# Shaping a Helical Minibinder to a Response Regulator Domain

The surface covered by the binder centred on the target's C-terminal helix, which offered aromatic and methionine side chains interspersed with polar ones, and extended over a neighbouring loop, strand and helix. The target was a response regulatory domain-containing protein from the FCB group of bacteria, and the 78-residue minibinder met it mainly through helices 3 and 4.

Target sequence: MAKLLVVDDNQSICQLIHGFFSDLKGHTVYTTNVPTEAPDLVREHNPDLALLDIVMPDIHGIDLLKQLREIKRELKAITITAVDDEDIAREAMERRAVEYVTKPLHLNYLDTQVTFQLMS

Starting binder sequence: SREELFARLKRYAKDRDPRLYRFIEELEDADRRGERREIISAAKRFARDERRRRGPDSEELQELFDFVRDAVREILRR

Predicted structure:
Amino acid sequence: MAKLLVVDDNQSICQLIHGFFSDLKGHTVYTTNVPTEAPDLVREHNPDLALLDIVMPDIHGIDLLKQLREIKRELKAITITAVDDEDIAREAMERRAVEYVTKPLHLNYLDTQVTFQLMS
Amino acid sequence: SREELFARLKRYAKDRDPRLYRFIEELEDADRRGERREIISAAKRFARDERRRRGPDSEELQELFDFVRDAVREILRR
């Protein structure tokens, strides 16, 4: 089982992901609705994988990921993006070597991608 | 044995889906070459492609993902 960090300004998304991965899949899950807390959470908890919303009011998830990787270089990540941007987001994320999933969240697919990231 | 694992995975896939069968063959070839990262990369691509082809909420897709996750986990076990 792994340690997951979830950064999303939508508390309902954080609660959904926490319930699924903590209660059903047995991971340790840390969540924050405040992106500026994420670096401290990485320092404190050393998560194996971050789930980052790509668009938040004060910061883009890609820029946050760069900040987090200054703390933990090998931090694995999946970004969460809007469905209507899927093809454009996919091409951009593949060039930056970042995995992504689309909203609305389909938890079995997310679990599959989380599993593959943790295996890598 | 690894040979028995791939025979079982291929038998399962042959009964269900030619795309899954070819995917298992791809994994077998990568495993023979010791290419752990290729196995994971192929699995990510296969899952993404099948989700796009089948749509995100089919019951058959969920079963497919469970099989693929379990297969990759078994292949990469020490």

All structures and outcomes here were computed, and none was backed by experiment. Each round made replacements in the reference, the best design up to that point, and was compared with it. Below, residues numbered 73 or lower belong to the binder, and those numbered 86 or higher to the target.

## Helix 3 and the middle of the interface

Round 1 introduced Arg36Tyr + Arg48Asn in helix 3. Arg36 had grazed target Met119, and Arg48 had formed a salt bridge with target Glu94. The variant underperformed badly in silico. It could not be placed reliably on the target, so no contacts were available to assign the blame.

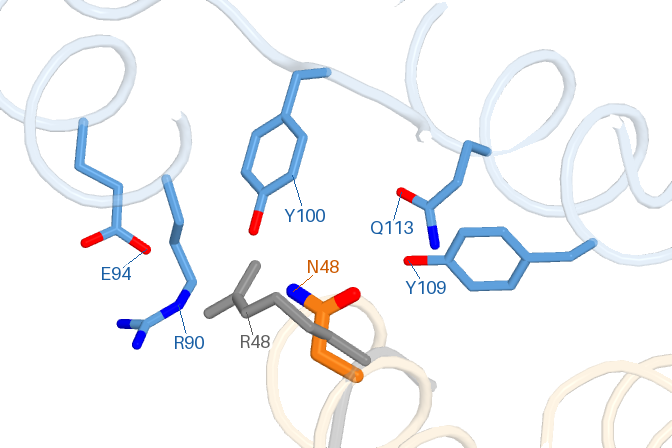
Arg48Asn, laid onto the reference pose near target Glu94 and Tyr109, with the old side chain gray, the new one orange and target residues blue. These views use one predicted model apiece and draw its polar contacts as dashes; only those that persist from model to model count as bonds in the text.

Round 2 paired the same removal of the Glu94 salt bridge with a neighbouring change, Ala47Asn + Arg48Asn. Ala47 had lain in faint contact with target Tyr109, Thr112, Gln113 and Phe116. Computed binding stayed about level. Asn47 remained just as marginal, while Asn48 rested against Tyr109 and hydrogen-bonded to it. The salt bridge thus seemed dispensable, which cast suspicion on Tyr36 in round 1.

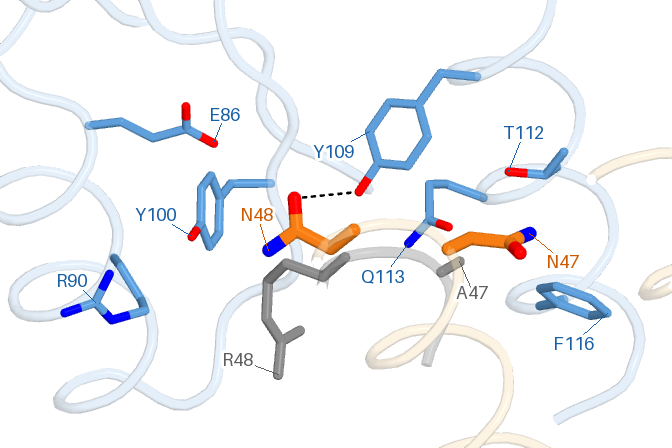
Ala47Asn + Arg48Asn with target Tyr109, Thr112, Gln113 and Phe116.

In round 3, Ala43Gly + Ala47Leu altered both Ala47 and the alanine a turn earlier, which sat against target Phe116. The result was a predicted loss. Gly43 scarcely reached the ring, while Leu47 pressed on Thr112 and Phe116, and binder Arg69 lost its contact with Phe116. Glycine may have loosened the helix, or leucine may have crowded the interface.

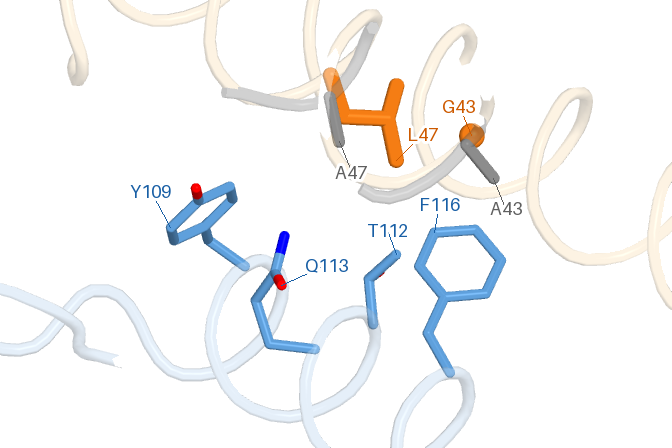
Ala43Gly + Ala47Leu with target Tyr109, Thr112, Gln113 and Phe116.

Round 4, Ala43Val + Val72Met, enlarged two neighbours of target Phe116; Val72, in helix 4, also touched Met119. This design was far inferior by the score and had no dependable binding mode. Branched valine suits helices less well than alanine and may have lacked room, although the pairing left the cause open.

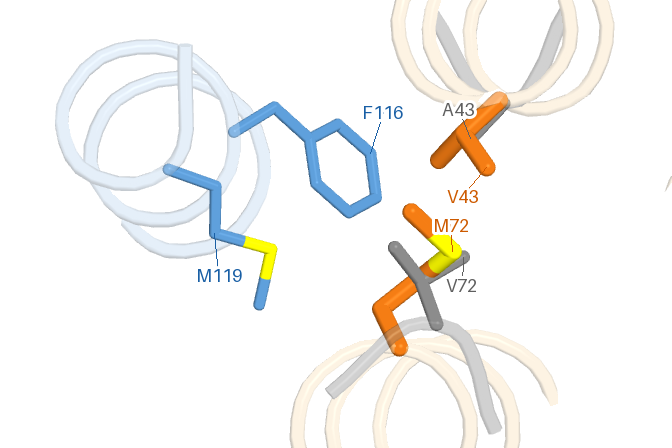
Ala43Val + Val72Met with target Phe116 and Met119.

Round 5 tested Arg51Val alone, near the end of helix 3. The arginine had made a salt bridge with target Glu86, a hydrogen bond to Thr102 and a contact with Tyr109. Predicted binding was essentially unchanged. Valine kept only the Tyr109 contact, suggesting that covering this ring mattered more than the polar bonds, for which water competes.

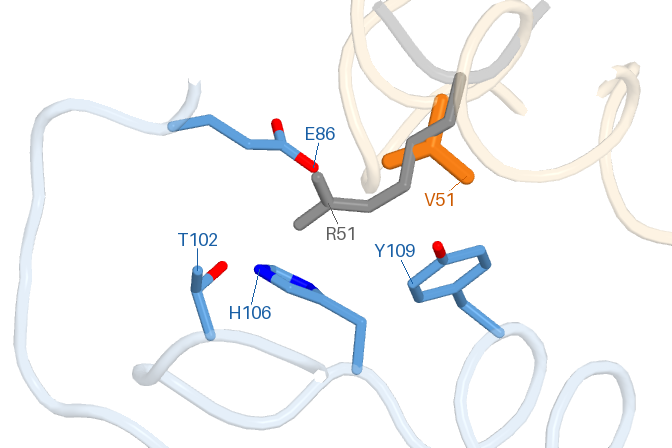
Arg51Val with target Glu86, Thr102, His106 and Tyr109.

Ala47Met, in round 6, put a long side chain where alanine had only skimmed the target's C-terminal helix. Computed binding went down sharply. Like leucine before it, methionine reached Thr112 and Phe116, while binder Arg69 lost touch with Phe116. Added contact was therefore no guarantee of benefit: bulk here probably disturbed the seating of the helices.

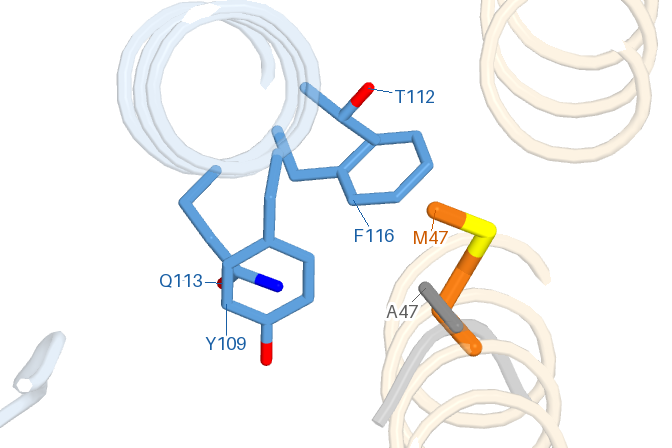
Ala47Met with target Tyr109, Thr112, Gln113 and Phe116.

## The patch around Phe116 and Met119

Round 7 made Ile40Ser in helix 3, where isoleucine had nestled against target Phe116, Met119 and Ser120. The replacement was predicted to impair binding severely, and no trustworthy complex emerged. A small hydroxyl side chain presumably could not cover this hydrophobic patch.

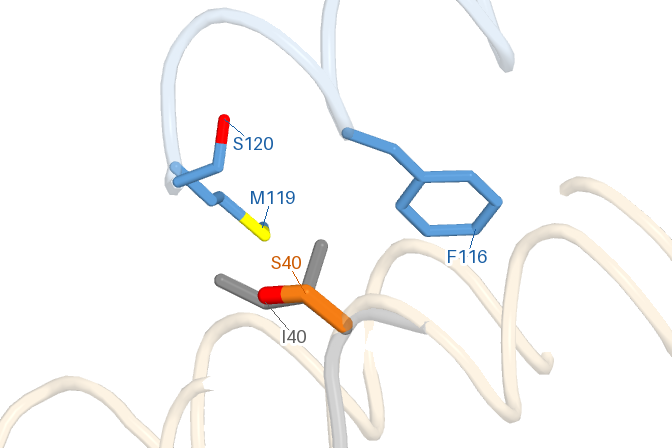
Ile40Ser, laid onto the reference pose beside target Phe116, Met119 and Ser120.

Round 8, Ile40His + Asp57Ser, changed that isoleucine along with a loop residue that had leaned on target His106. A large predicted loss followed, again without a settled position for the binder. Flat, polar histidine was plausibly a poor substitute for isoleucine, though Ser57 may have contributed.

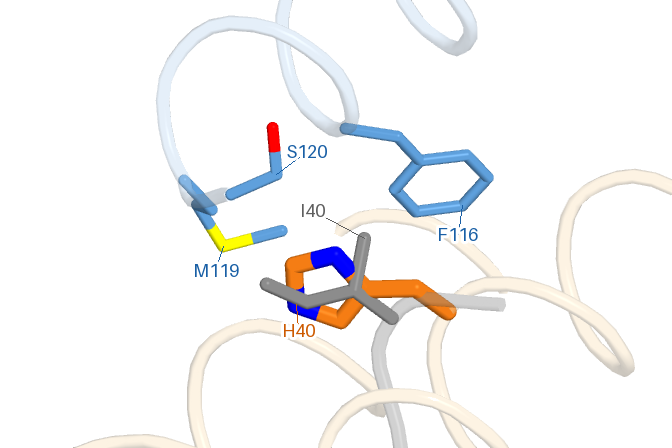
Ile40His with target Phe116, Met119 and Ser120.

Round 9 combined Ala43Trp + Arg69Val. Ala43 had faced target Phe116, while Arg69, in helix 4, had formed a salt bridge with Asp111, hydrogen-bonded to Thr112 and stretched along Thr112, Thr115 and Phe116. The pair heavily underperformed in silico, leaving the arrangement of the complex uncertain. Tryptophan might have overfilled its site, and valine could supply neither arginine's reach nor its charge.

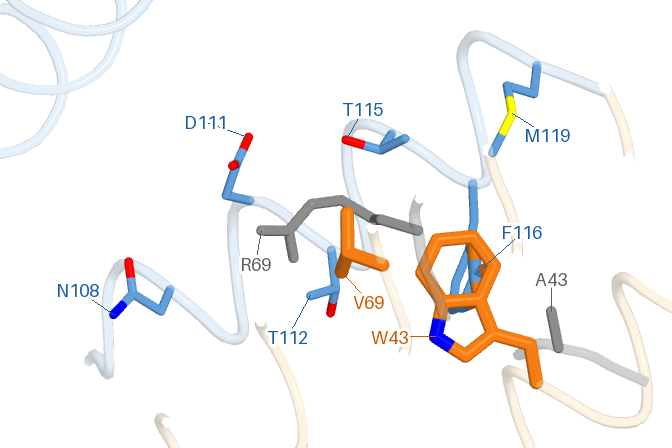
Ala43Trp + Arg69Val with target Asp111, Thr112, Thr115 and Phe116.

Round 10 introduced Val68Leu in helix 4, at a position that only brushed target Phe116. Computed binding went up markedly, and the variant became the reference. Leu68 was no more involved with the target than valine had been, but Arg69 now lay against Asp111 and no longer against Phe116, and the Arg48 salt bridge to Glu94 disappeared. These contacts did not explain the gain. Leucine's stronger helical preference, or a better fit within the binder, might have been responsible.

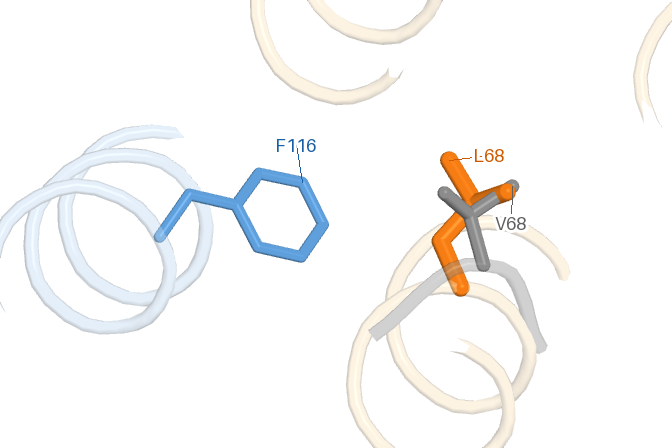
Val68Leu beside target Phe116.

Round 11 applied Lys44Met + Arg73Leu to this reference. Lys44, in helix 3, had a salt bridge to target Glu99, hydrogen bonds to Gln117 and Ser120, a backbone hydrogen bond with Gln113, and contact with Phe116. Arg73, in helix 4, had rested on Met119. By the score, the variant was greatly inferior. Met44 touched Glu99 and Phe116 and kept the backbone bond, but lost the other polar links, while Leu73 still met Met119. Position 44 seemed to need a polar tip, although the loss of Arg73 could also have mattered.

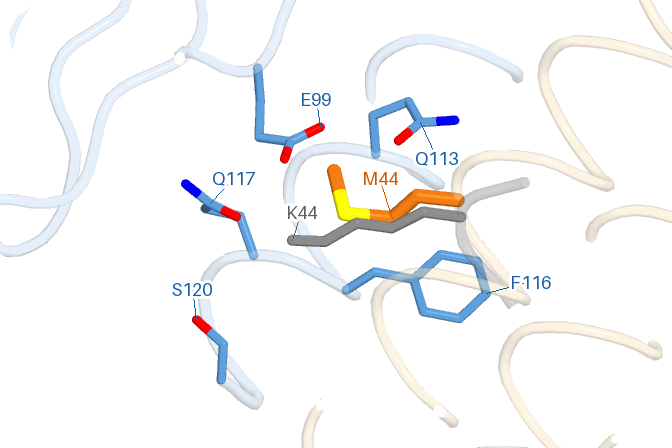
Lys44Met with target Glu99, Gln113, Phe116, Gln117 and Ser120.

Round 12 examined Val72Met by itself, at the valine touching target Phe116 and Met119. There was no appreciable predicted gain or loss. Methionine kept both contacts, though binder Ile40 drew away from Phe116. This tolerance pointed toward Val43 as the trouble in round 4, with the caveat that the reference had since changed.

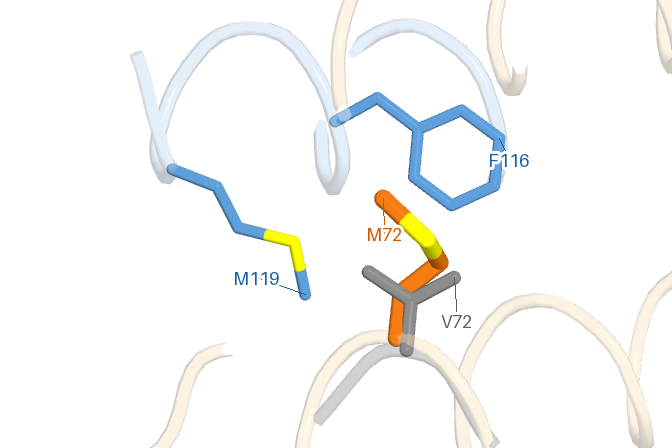
Val72Met with target Phe116 and Met119.

## The polar rim and the face around Tyr109

Round 13 brought Lys44Gln + Glu59Pro, changing the lysine bonded to target Glu99, Gln117 and Ser120, and a helix 4 glutamate with no lasting target contact. The pair outperformed the reference in silico and took its place. Gln44 gave up the salt bridge but kept the Gln117 bond, the backbone bond with Gln113 and contact with Phe116, and added a further hydrogen bond to Gln113. An amide can both donate and accept, which probably suited these target glutamines. Pro59 stayed off the target but may have steadied the start of its helix, so the credit could not be divided.

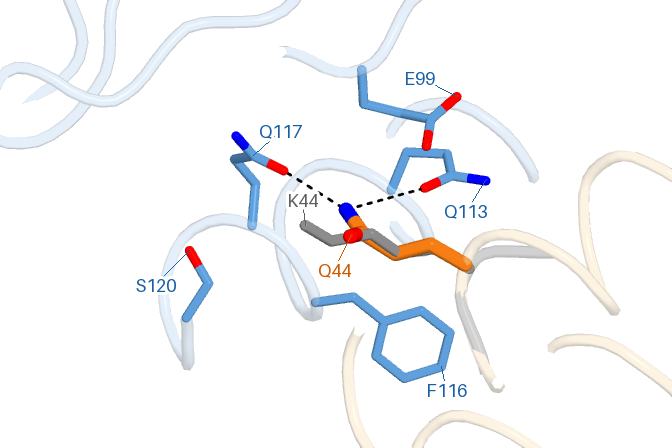
Lys44Gln with target Glu99, Gln113, Phe116 and Gln117.

Round 14 tried Arg48Gln + Val72Leu. Arg48 by then lay against target Met93 and Tyr100 and formed a salt bridge with Glu99, while Val72 still touched Phe116 and Met119. Computed binding fell steeply. Gln48 made only a hydrogen bond to Tyr100, Leu72 preserved valine's contacts, and binder Gln44 lost its hold on Gln113. Arg48 may have mattered more in this arrangement than in round 2, or leucine may have fitted less easily than flexible methionine.

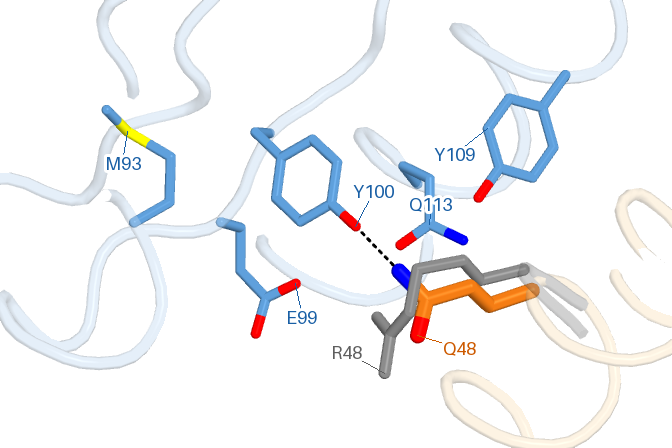
Arg48Gln with target Met93, Glu99 and Tyr100.

In round 15, Arg51Phe + Asp66Leu replaced an arginine that hydrogen-bonded to target Thr102 and His106 and touched Tyr109, and a helix 4 aspartate that just reached Asn108. The score put the two designs about even. Phe51 lay against His106 and Tyr109, Leu66 made no persistent contact, and binder Asp57 lost its hydrogen bond to His106. As with valine, nonpolar contact at position 51 appeared sufficient.

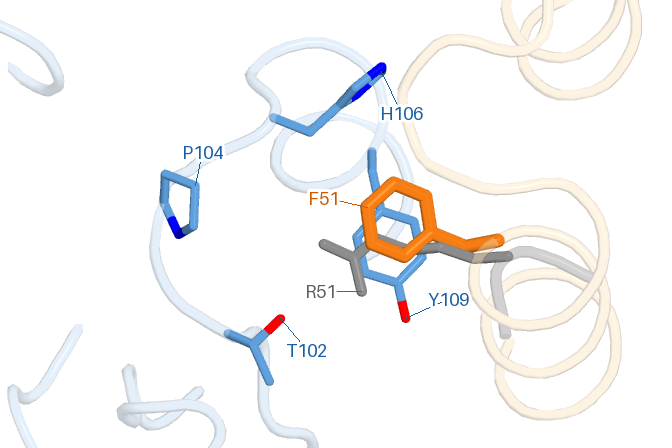
Arg51Phe with target Thr102, Pro104, His106 and Tyr109.

Round 16, Ala47Phe + Arg51Lys, changed that same arginine and the alanine lightly touching target Tyr109, Thr112 and Gln113. The predicted loss was large. Phe47 pushed against Thr112 and Phe116, Lys51 retained only Tyr109, and the backbone bond between binder Gln44 and Gln113 vanished. Because position 51 had accepted very different residues, bulk at 47 was the likelier cause.

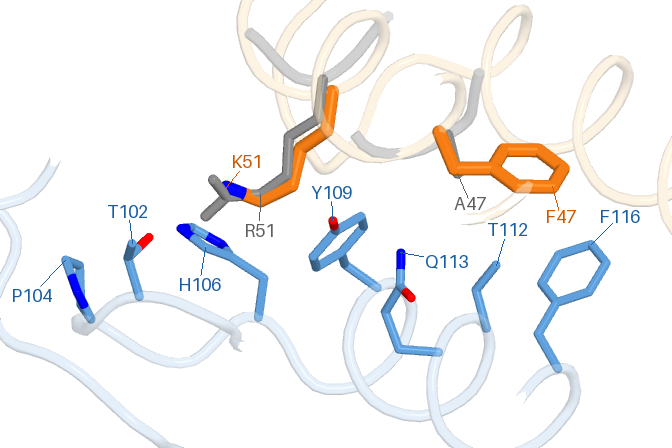
Ala47Phe + Arg51Lys with target His106, Tyr109, Thr112 and Phe116.

## Helix 4 and the side facing Asn108 and Asp111

Round 17 made Arg69Asp + Arg73Tyr. Arg69 had been hydrogen-bonded to target Asn108 and Thr112, salt-bridged to Asp111 and in contact with Thr115; Arg73 had touched Met119. These replacements were predicted to impair binding drastically, and modelling yielded no convincing complex. A negative charge facing Asp111 was a plausible cause, though Tyr73 could not be cleared.

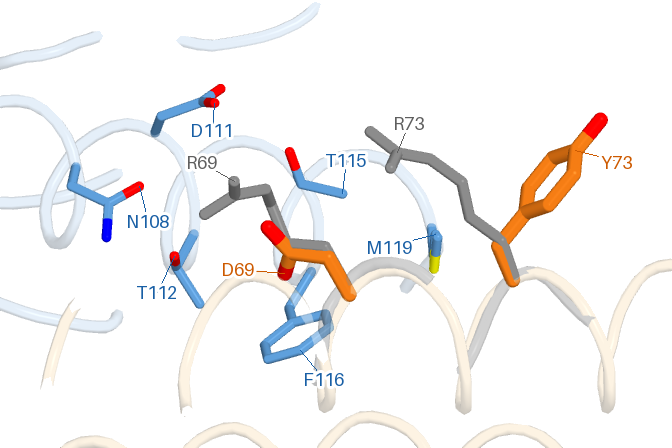
Arg69Asp + Arg73Tyr, laid onto the reference pose near target Asp111, Thr112 and Met119.

Round 18, Ala47Leu + Arg69Lys, replaced the same bonded arginine and the alanine that skimmed the target helix. The variant was inferior by the score. Lys69 kept the Asp111 salt bridge but lacked the hydrogen bonds to Asn108 and Thr112, while Leu47 bore on Tyr109, Thr112, Gln113 and Phe116. Charge alone may not have replaced arginine's broad bonding group, but Leu47 had already appeared in a loss and could have explained this one.

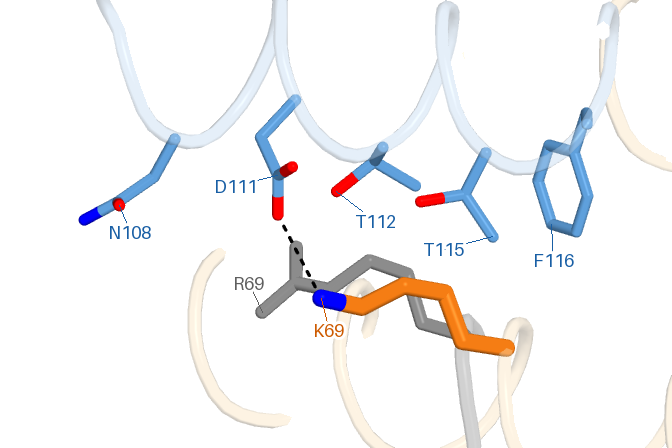
Arg69Lys with target Asn108, Asp111, Thr112, Thr115 and Phe116.

Round 19 introduced Ala43Val + Leu61Phe, at the alanine against target Phe116 and a helix 4 leucine on the fringe of Asn108. It underperformed in silico by a wide margin. Val43 still touched Phe116 and Phe61 reached Tyr109, but binder Phe65 and Arg69 lost their links to Asn108. Either larger side chain could have shifted helix 4, and Val43 was suspect from round 4.

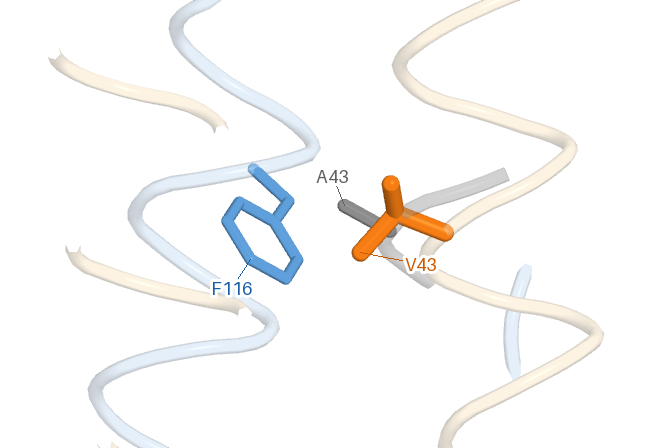
Ala43Val beside target Phe116.

## The interface as a whole

The best design was the reference from round 13, carrying Lys44Gln + Glu59Pro + Val68Leu. It was far superior to the starting binder by the score, and its interface was predicted with confidence.

Final binder sequence: SREELFARLKRYAKDRDPRLYRFIEELEDADRRGERREIISAAQRFARDERRRRGPDSPELQELFDFLRDAVREILRR

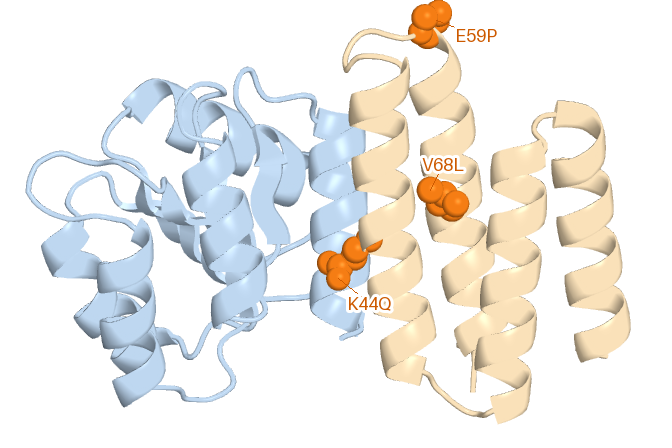
The final complex, with the target pale blue, the binder pale orange and side chains that differ from the start as orange spheres.

The predictions favored hydrophobic cover for target Phe116 and Met119, supplied by binder Ile40 and by valine or methionine at 72, with Arg73 alongside. They favored small residues in the middle of helix 3: alanine at 43, and alanine at 47, where asparagine was also tolerated in one pairing. Leucine was preferred to valine at 68, despite its slight contact with the target.

Around this centre, the models favored glutamine at 44, accompanied by Pro59, to bond with target Gln113 and Gln117, and arginine at 69 to engage Asn108, Asp111 and Thr112. Arg48, facing Glu99, was best retained in the final arrangement. Position 51 accepted arginine, valine or phenylalanine against Tyr109, which was also covered by Phe65, a residue never varied.

The clearest things to avoid were serine at 40 and methionine at 47, each a large predicted loss on its own. Paired replacements also argued, less firmly, against histidine at 40, any departure from alanine at 43, other bulky residues at 47, a nonpolar residue at 44, and a short or acidic side chain at 69.